# Nanobody variants against an SH3b domain-containing protein

The target was an SH3b domain-containing protein from Hyphomicrobiales.

Target sequence, possibly one domain of the protein: MTATRLGLLTAALATCLLSTPAFAQNRCAVTDPTGTPLNIRETPNGEIIGRVSNGAGIRVMNTSFDERGRPWALISPRGRNHVVGWVYREFVSCY

Starting nanobody (VHH), numbered sequentially along the chain: QVQLQESGGGLVQAGGSLRLSCAASGRTSSTTNYGWYRQAPGKEREFVATIFRGGSTDYADSVKGRFTISRDNAKNTVYLQMNSLKPEDTAVYYCAALEFNPSFVLSEDNLADEYWGQGTQVTVSS

All structures and binding effects described here came from computational prediction, and none was measured.

Mutant 1. The first replacement was Ser107 to Asn in the binder's CDR3 loop, where the serine only grazed target Ser53 and Ala56. The mutant ranked about level with the starting design, which remained the current lead. Asparagine made the same faint contacts, suggesting that exchanging one small polar side chain for another mattered little at this edge of the interface.

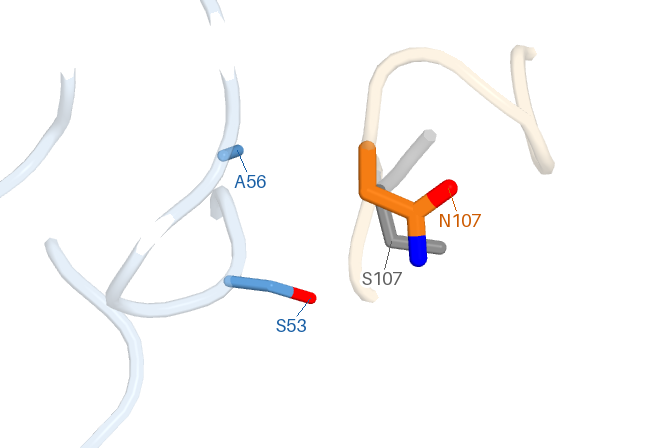
Ser107 to Asn beside target Ser53 and Ala56, with the old side chain in gray, the new one in orange and target residues in blue. These views use one predicted model apiece and draw its polar contacts as dashes; the discussion ignores those that don't recur across predictions.

Mutant 2. Binder Phe104, a CDR3 residue in marginal contact with target Arg51, was changed to Ser. Predicted binding was essentially unchanged, and the replacement was not kept. Serine also just brushed Arg51, so the aromatic ring had probably contributed little.

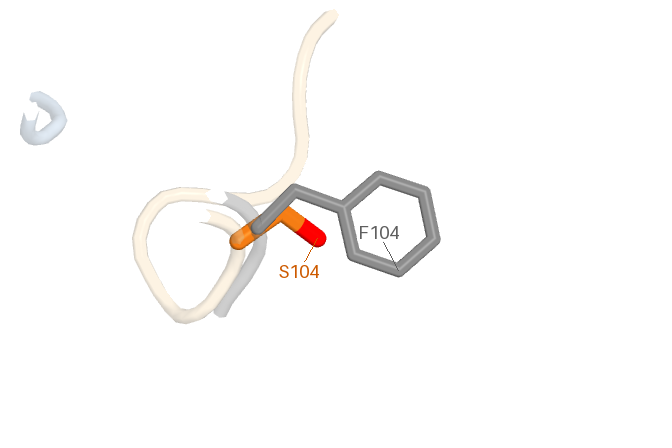
Phe104 to Ser, with no target residue near enough to be drawn.

Mutant 3. Phe104 to Tyr altered the same binder residue at the fringe of target Arg51. It ranked neither better nor worse than the current lead, which kept its phenylalanine. Tyrosine touched Arg51 just as lightly, and its added hydroxyl apparently found no partner.

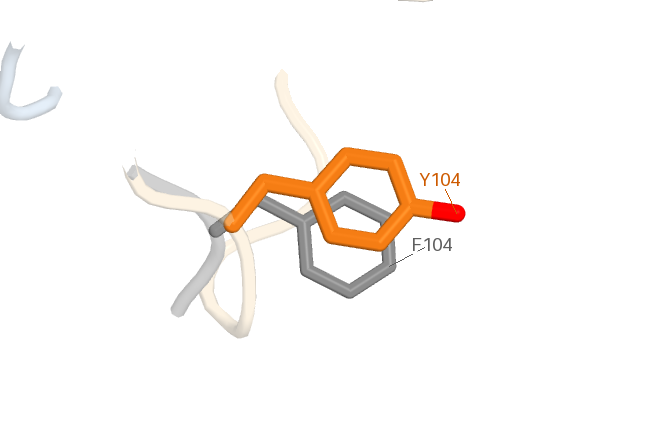
Phe104 to Tyr, with no target residue within drawing distance.

Mutant 4. In CDR3, Leu98 to His replaced a side chain that rested against target His82 and Val84. The ranking hardly moved, and the current lead stood. Histidine retained only the His82 contact. Elsewhere, binder Phe52 reached target Val84, while the backbone of binder Arg45 lost its hydrogen bond to target Asn81. These shifts may have been minor or may have offset each other.

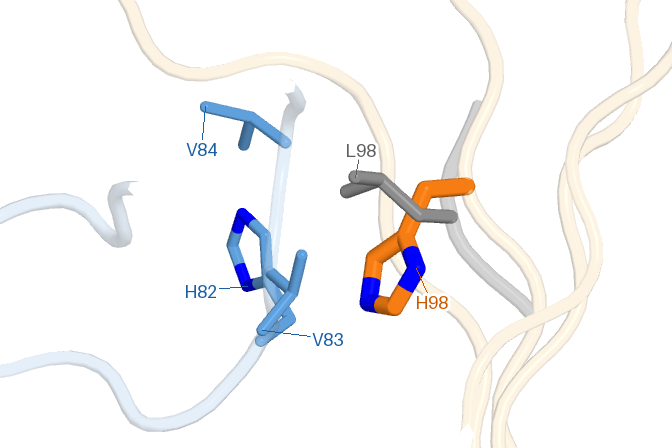
Leu98 to His, shown with target His82, Val83 and Val84.

Mutant 5. Two CDR3 replacements came together, Val105 to Gln and Glu114 to Lys. The valine had nestled among target Pro37, Arg51, Val52 and Ser53. The glutamate had lain against target Arg80 and His82, forming a salt bridge with the first and a hydrogen bond with the second. This mutant was predicted to bind more weakly and was dropped. Gln105 touched Pro37 and hydrogen-bonded to Ser53, while Lys114 kept only its packing against His82. New hydrogen bonds joined binder Asp58 to target Asn62 and binder Trp116 to target His82. Reduced nonpolar packing and a positive charge in place of Arg80's partner were both plausible causes, but their effects could not be separated.

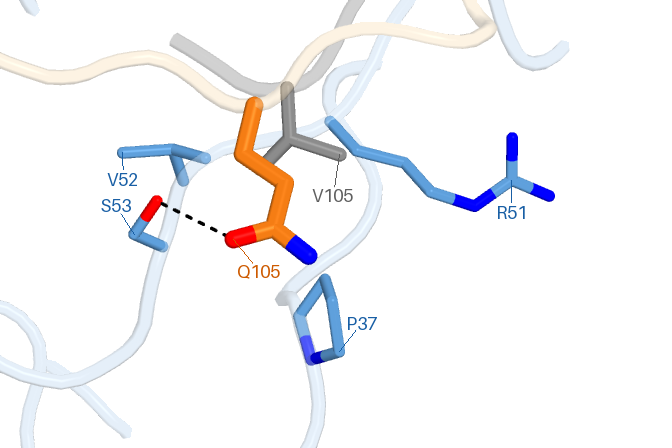
Val105 to Gln, shown with target Pro37, Arg51, Val52 and Ser53.

Mutant 6. Phe52 to Asn changed a CDR2 residue whose ring lay across target Glu42, Ile49 and Gly85. The mutant ranked worse, so phenylalanine stayed. Asparagine contacted Glu42 and hydrogen-bonded to its backbone but no longer reached Ile49 or Gly85. Binder Gly55 and Ser56 lost their hydrogen bonds to Glu42, although the backbone of binder Arg53 gained one and binder Asp58 bonded to target Asn62. The ring probably both covered a nonpolar patch and held CDR2 in position around Glu42.

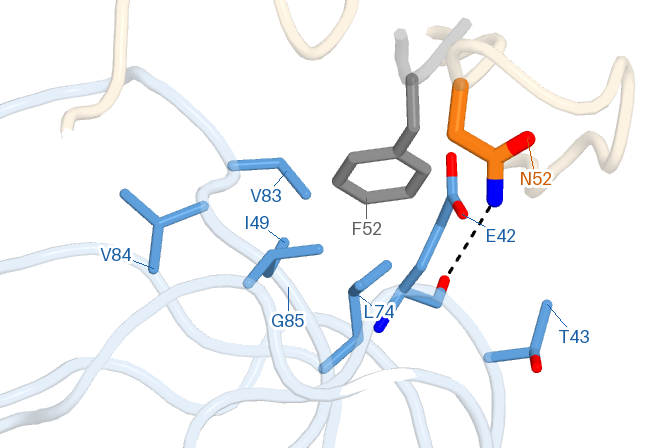
Phe52 to Asn among target Glu42, Thr43, Ile49, Leu74, Val83, Val84 and Gly85.

Mutant 7. Ser107 to Asp put a negative charge where the binder's serine skimmed target Ser53 and Ala56. There was no appreciable change in predicted binding, and the current lead was retained. Aspartate, like asparagine before it, stayed at the margin of both residues, consistent with a tolerant peripheral site.

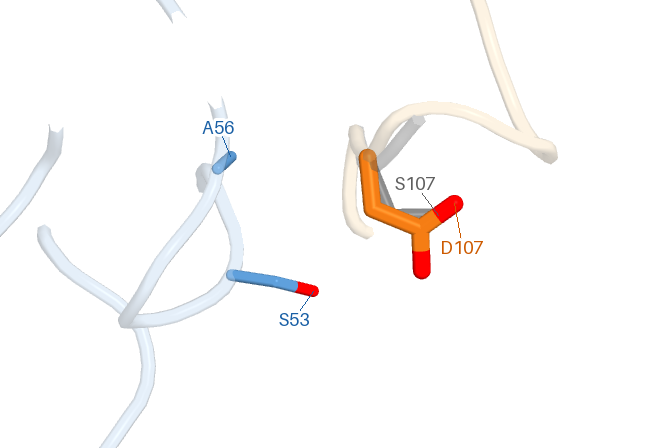
Ser107 to Asp beside target Ser53 and Ala56.

Mutant 8. Binder Leu98, in contact with target His82 and Val84, was changed to Asp. The mutant ranked on a par with the current lead and was not adopted. Aspartate lay against His82 and hydrogen-bonded to it, giving up Val84. The binder's backbone gained a hydrogen bond from Ala112 to target Arg80 and lost the one from Arg45 to target Asn81. Position 98 seemed to accept quite different chemistries, all of which kept contact with His82.

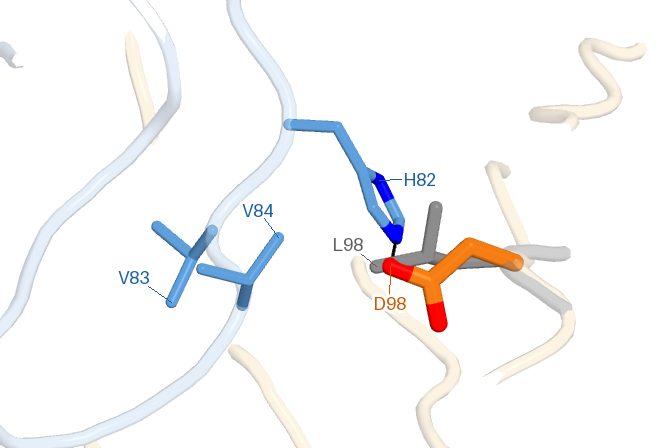
Leu98 to Asp, shown with target His82, Val83 and Val84.

Mutant 9. Asn101 to Ser shortened a CDR3 residue that had no consistent contact with the target. This mutant was predicted to bind more tightly and became the current lead. Serine only brushed target Ile49 and Gly50, too little to explain the gain. A smaller side chain may have helped the loop settle against the target.

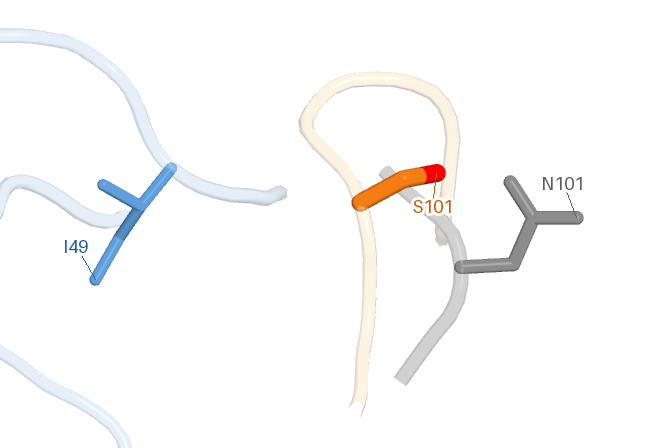
Asn101 to Ser near target Ile49.

Mutant 10. With Ser101 in place, binder Glu114 was changed to Tyr. The glutamate had formed a salt bridge with target Arg80 and had both touched and hydrogen-bonded to target His82. The result ranked worse and was set aside. Tyrosine leaned on target Pro77 and His82 but made neither polar interaction. Binder Phe100 and Trp116 picked up contacts with target Ile40 and His82, respectively, while binder Asp58 parted from target Trp86 and binder Leu111 from Arg80. Added packing apparently could not replace the charge pairing, a reading also consistent with the lysine in mutant 5.

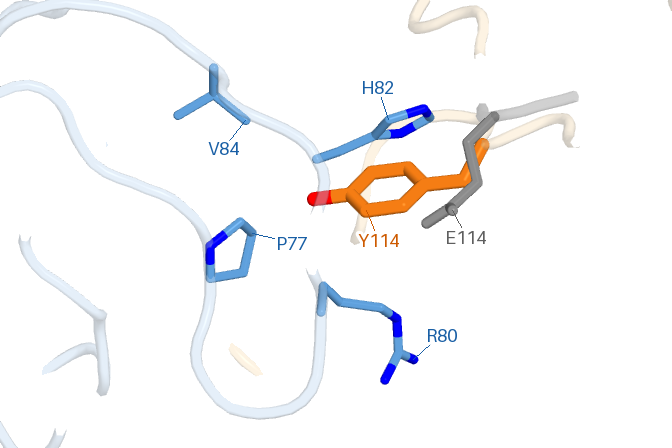
Glu114 to Tyr, shown with target Pro77, Arg80, His82 and Val84.

Mutant 11. Phe52 to Tyr was combined with Val105 to Leu. In the current lead, the phenylalanine covered target Glu42, Ile49 and Gly85, and the valine met target Pro37, Arg51 and Ser53. Weaker binding was predicted, and neither replacement was carried forward. Both new side chains preserved those contacts, and leucine added target Val52. However, binder Gly55 lost its backbone hydrogen bond to Glu42, and binder Leu106 came away from target Val84. Extra bulk at either position may have displaced neighboring residues.

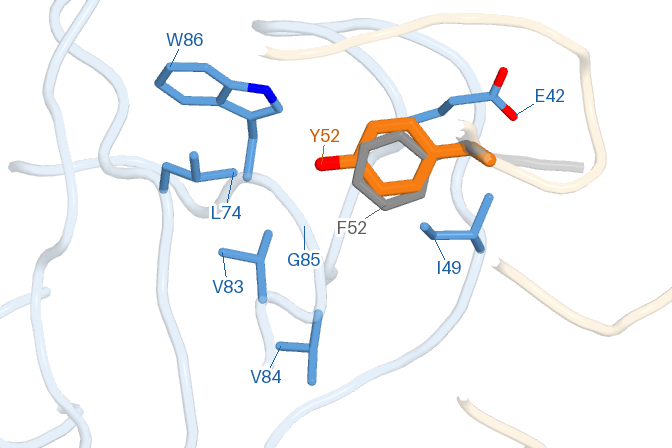
Phe52 to Tyr among target Glu42, Ile49, Leu74, Val83, Val84, Gly85 and Trp86.

Mutant 12. Leu106 to Lys changed a CDR3 residue whose side chain sat against target Val52, Pro77 and Val84, and whose backbone hydrogen-bonded to target Arg51 and Ser53. The mutant ranked far worse, leaving the current lead in place. Lysine retained only a glancing contact with Ser53. Binder Phe100 also lost its packing against target Ile49 and Val84, and binder Pro102 left Ile49. Burying a charge among nonpolar groups is costly, so lysine probably stayed out of this patch and pulled the adjoining backbone away with it.

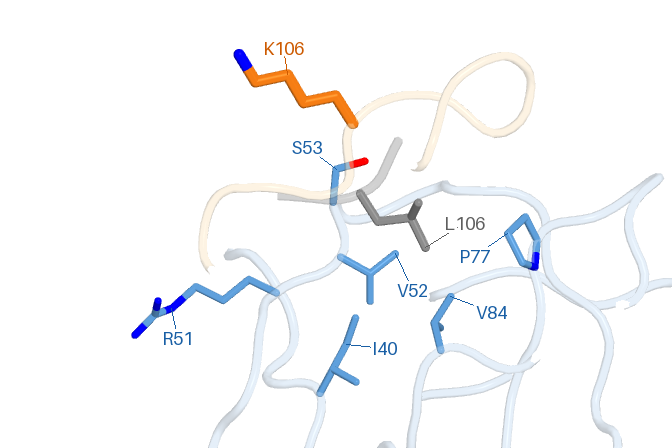
Leu106 to Lys among target Ile40, Arg51, Val52, Ser53, Pro77 and Val84.

Mutant 13. Binder Val105, which lay against target Pro37, Arg51 and Ser53, was changed to Tyr. This mutant was predicted to bind much more weakly and was not kept. Tyrosine touched the same residues, and binder Phe104 reached target Ile40. Yet binder Leu106 lost a backbone hydrogen bond to Ser53, and binder Phe100 and Pro102 separated from target Gly50 and Ile49, respectively. The large ring seemed to fit only by shifting the rest of CDR3.

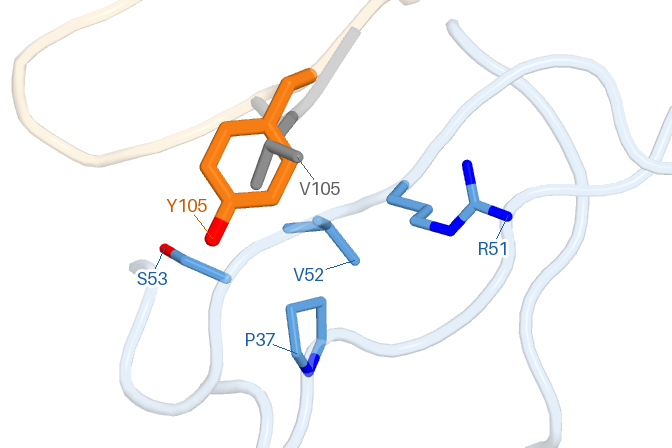
Val105 to Tyr, shown with target Pro37, Arg51, Val52 and Ser53.

Mutant 14. Asp58 to Ala trimmed a CDR2 side chain that contacted target Leu74 and Trp86 and hydrogen-bonded to the latter. It ranked better and took over as the current lead. Alanine kept only the Leu74 contact, while in the binder's framework Phe47 reached target Met61 and Asp61 hydrogen-bonded to target Asn62. Stripping water from a carboxylate beside this largely nonpolar surface may have cost more than its hydrogen bond returned. The smaller residue may also have let the framework approach more closely.

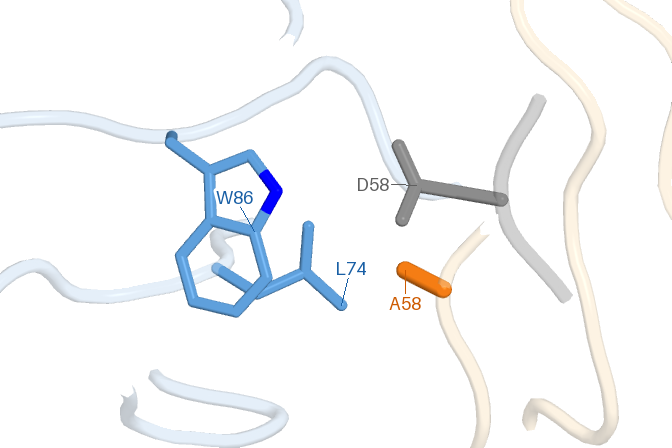
Asp58 to Ala beside target Leu74 and Trp86.

Mutant 15. In the binder now carrying Ala58 and Ser101, Val105 to Arg replaced the side chain adjoining target Pro37, Arg51 and Ser53. The mutant ranked worse, and valine was retained. Arginine lost that packing and placed its positive charge near Arg51. Binder Phe100 withdrew from target Gly50 and Val84, and binder Pro102 from target Ile49. Charge repulsion probably accompanied the difficulty of fitting a larger residue here.

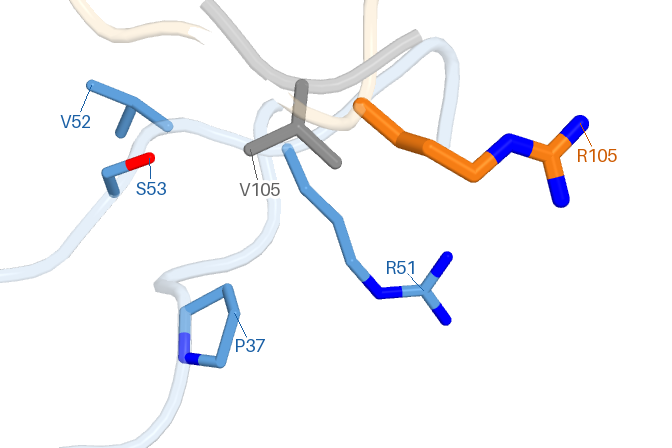
Val105 to Arg, shown with target Pro37, Arg51, Val52 and Ser53.

Mutant 16. Leu98 to Ile was paired with Leu111 to Glu in CDR3. Leu98 had touched target His82 and Val84, and Leu111 had rested on target Pro77 and Arg80. The double mutant was predicted to bind more tightly and became the current lead. Ile98 kept His82, while Glu111 only skirted Pro77 and Arg80. Binder Ala58 gained contact with target Trp86, and binder Pro102 lost its packing against target Ile49 and its backbone hydrogen bond to target Arg51. These contacts did not readily explain the improvement. Glutamate may have been attracted to Arg80 without forming a salt bridge, but neither replacement was tested alone.

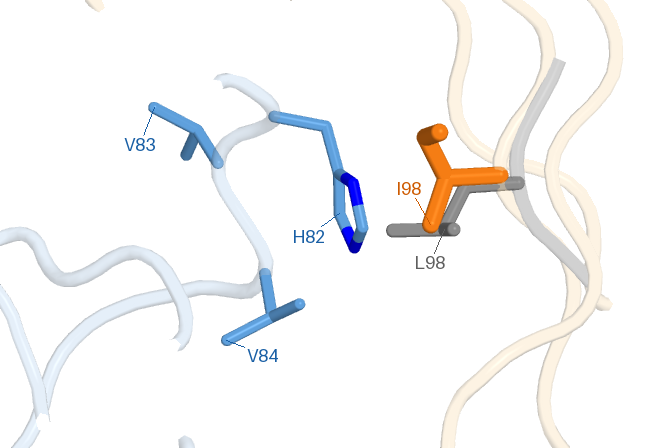
Leu98 to Ile, shown with target His82, Val83 and Val84.

Mutant 17. Val105 to Tyr was repeated in the current lead, where the binder's valine contacted target Arg51, Val52 and Ser53. It ranked worse and was discarded. Tyrosine met target Pro37, Arg51 and Ser53, and binder Phe104 gained target Ile40 and Val84. As in mutant 13, binder Phe100 left target Gly50 and binder Leu106 lost a backbone hydrogen bond to Ser53. The recurrence supported the inference that bulk at this position distorted the loop.

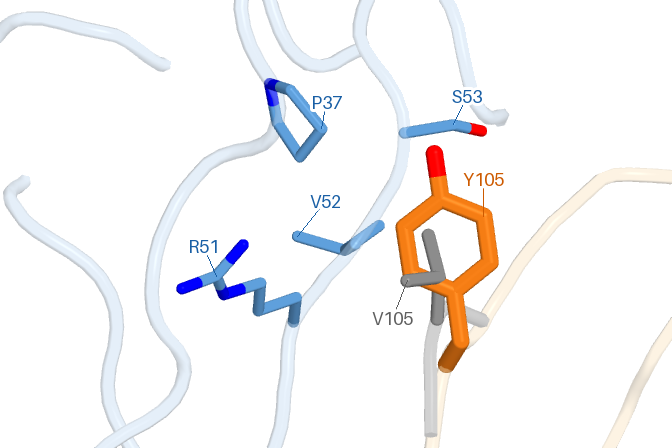
Val105 to Tyr beside target Pro37, Arg51, Val52 and Ser53.

The best design overall was mutant 16, which carried Asp58 to Ala, Leu98 to Ile, Asn101 to Ser and Leu111 to Glu. It ranked far better than the starting nanobody, and its interface was predicted with confidence.

Final sequence: QVQLQESGGGLVQAGGSLRLSCAASGRTSSTTNYGWYRQAPGKEREFVATIFRGGSTAYADSVKGRFTISRDNAKNTVYLQMNSLKPEDTAVYYCAAIEFSPSFVLSEDNEADEYWGQGTQVTVSS

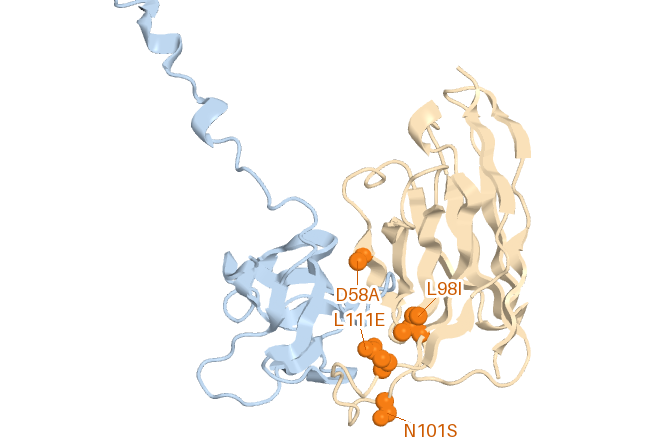
The final complex, with the target in pale blue, the binder in pale orange and the side chains that differ from the start as orange spheres.

The predictions favored a binder that laid CDR3 closely along target residues Ile49 to Ser53. In the best design, the backbones of binder Phe104 and Leu106 paired with this stretch, and binder Phe100 covered target Ile49, Gly50 and Val84. Position 106 was best served by nonpolar leucine and position 105 by compact valine. Every mutant with a larger residue at 105 ranked worse, although glutamine and leucine were tested only alongside other replacements.

In CDR2, the predictions favored phenylalanine at 52, with binder Gly54 to Ser56 hydrogen-bonding to target Glu42, and a small uncharged residue at 58 facing target Leu74 and Trp86. They also favored an acidic side chain at binder position 114, opposite target Arg80. Framework residues, none of them varied, extended the interface: binder Tyr37 met target Asn81 to Val83, binder Phe47 covered target Met61, Leu74 and Val83, and binder Glu44 and Asp61 paired with target Arg59 and Asn62, respectively.

Binder Ser101 and the combination of Ile98 with Glu111 were preferred for less evident reasons, while the single replacements at 98, 104 and 107 made little difference. The changes to avoid, by these predictions, were a positive charge at 106, bulk or positive charge at 105, loss of the ring at 52 and loss of the acid at 114.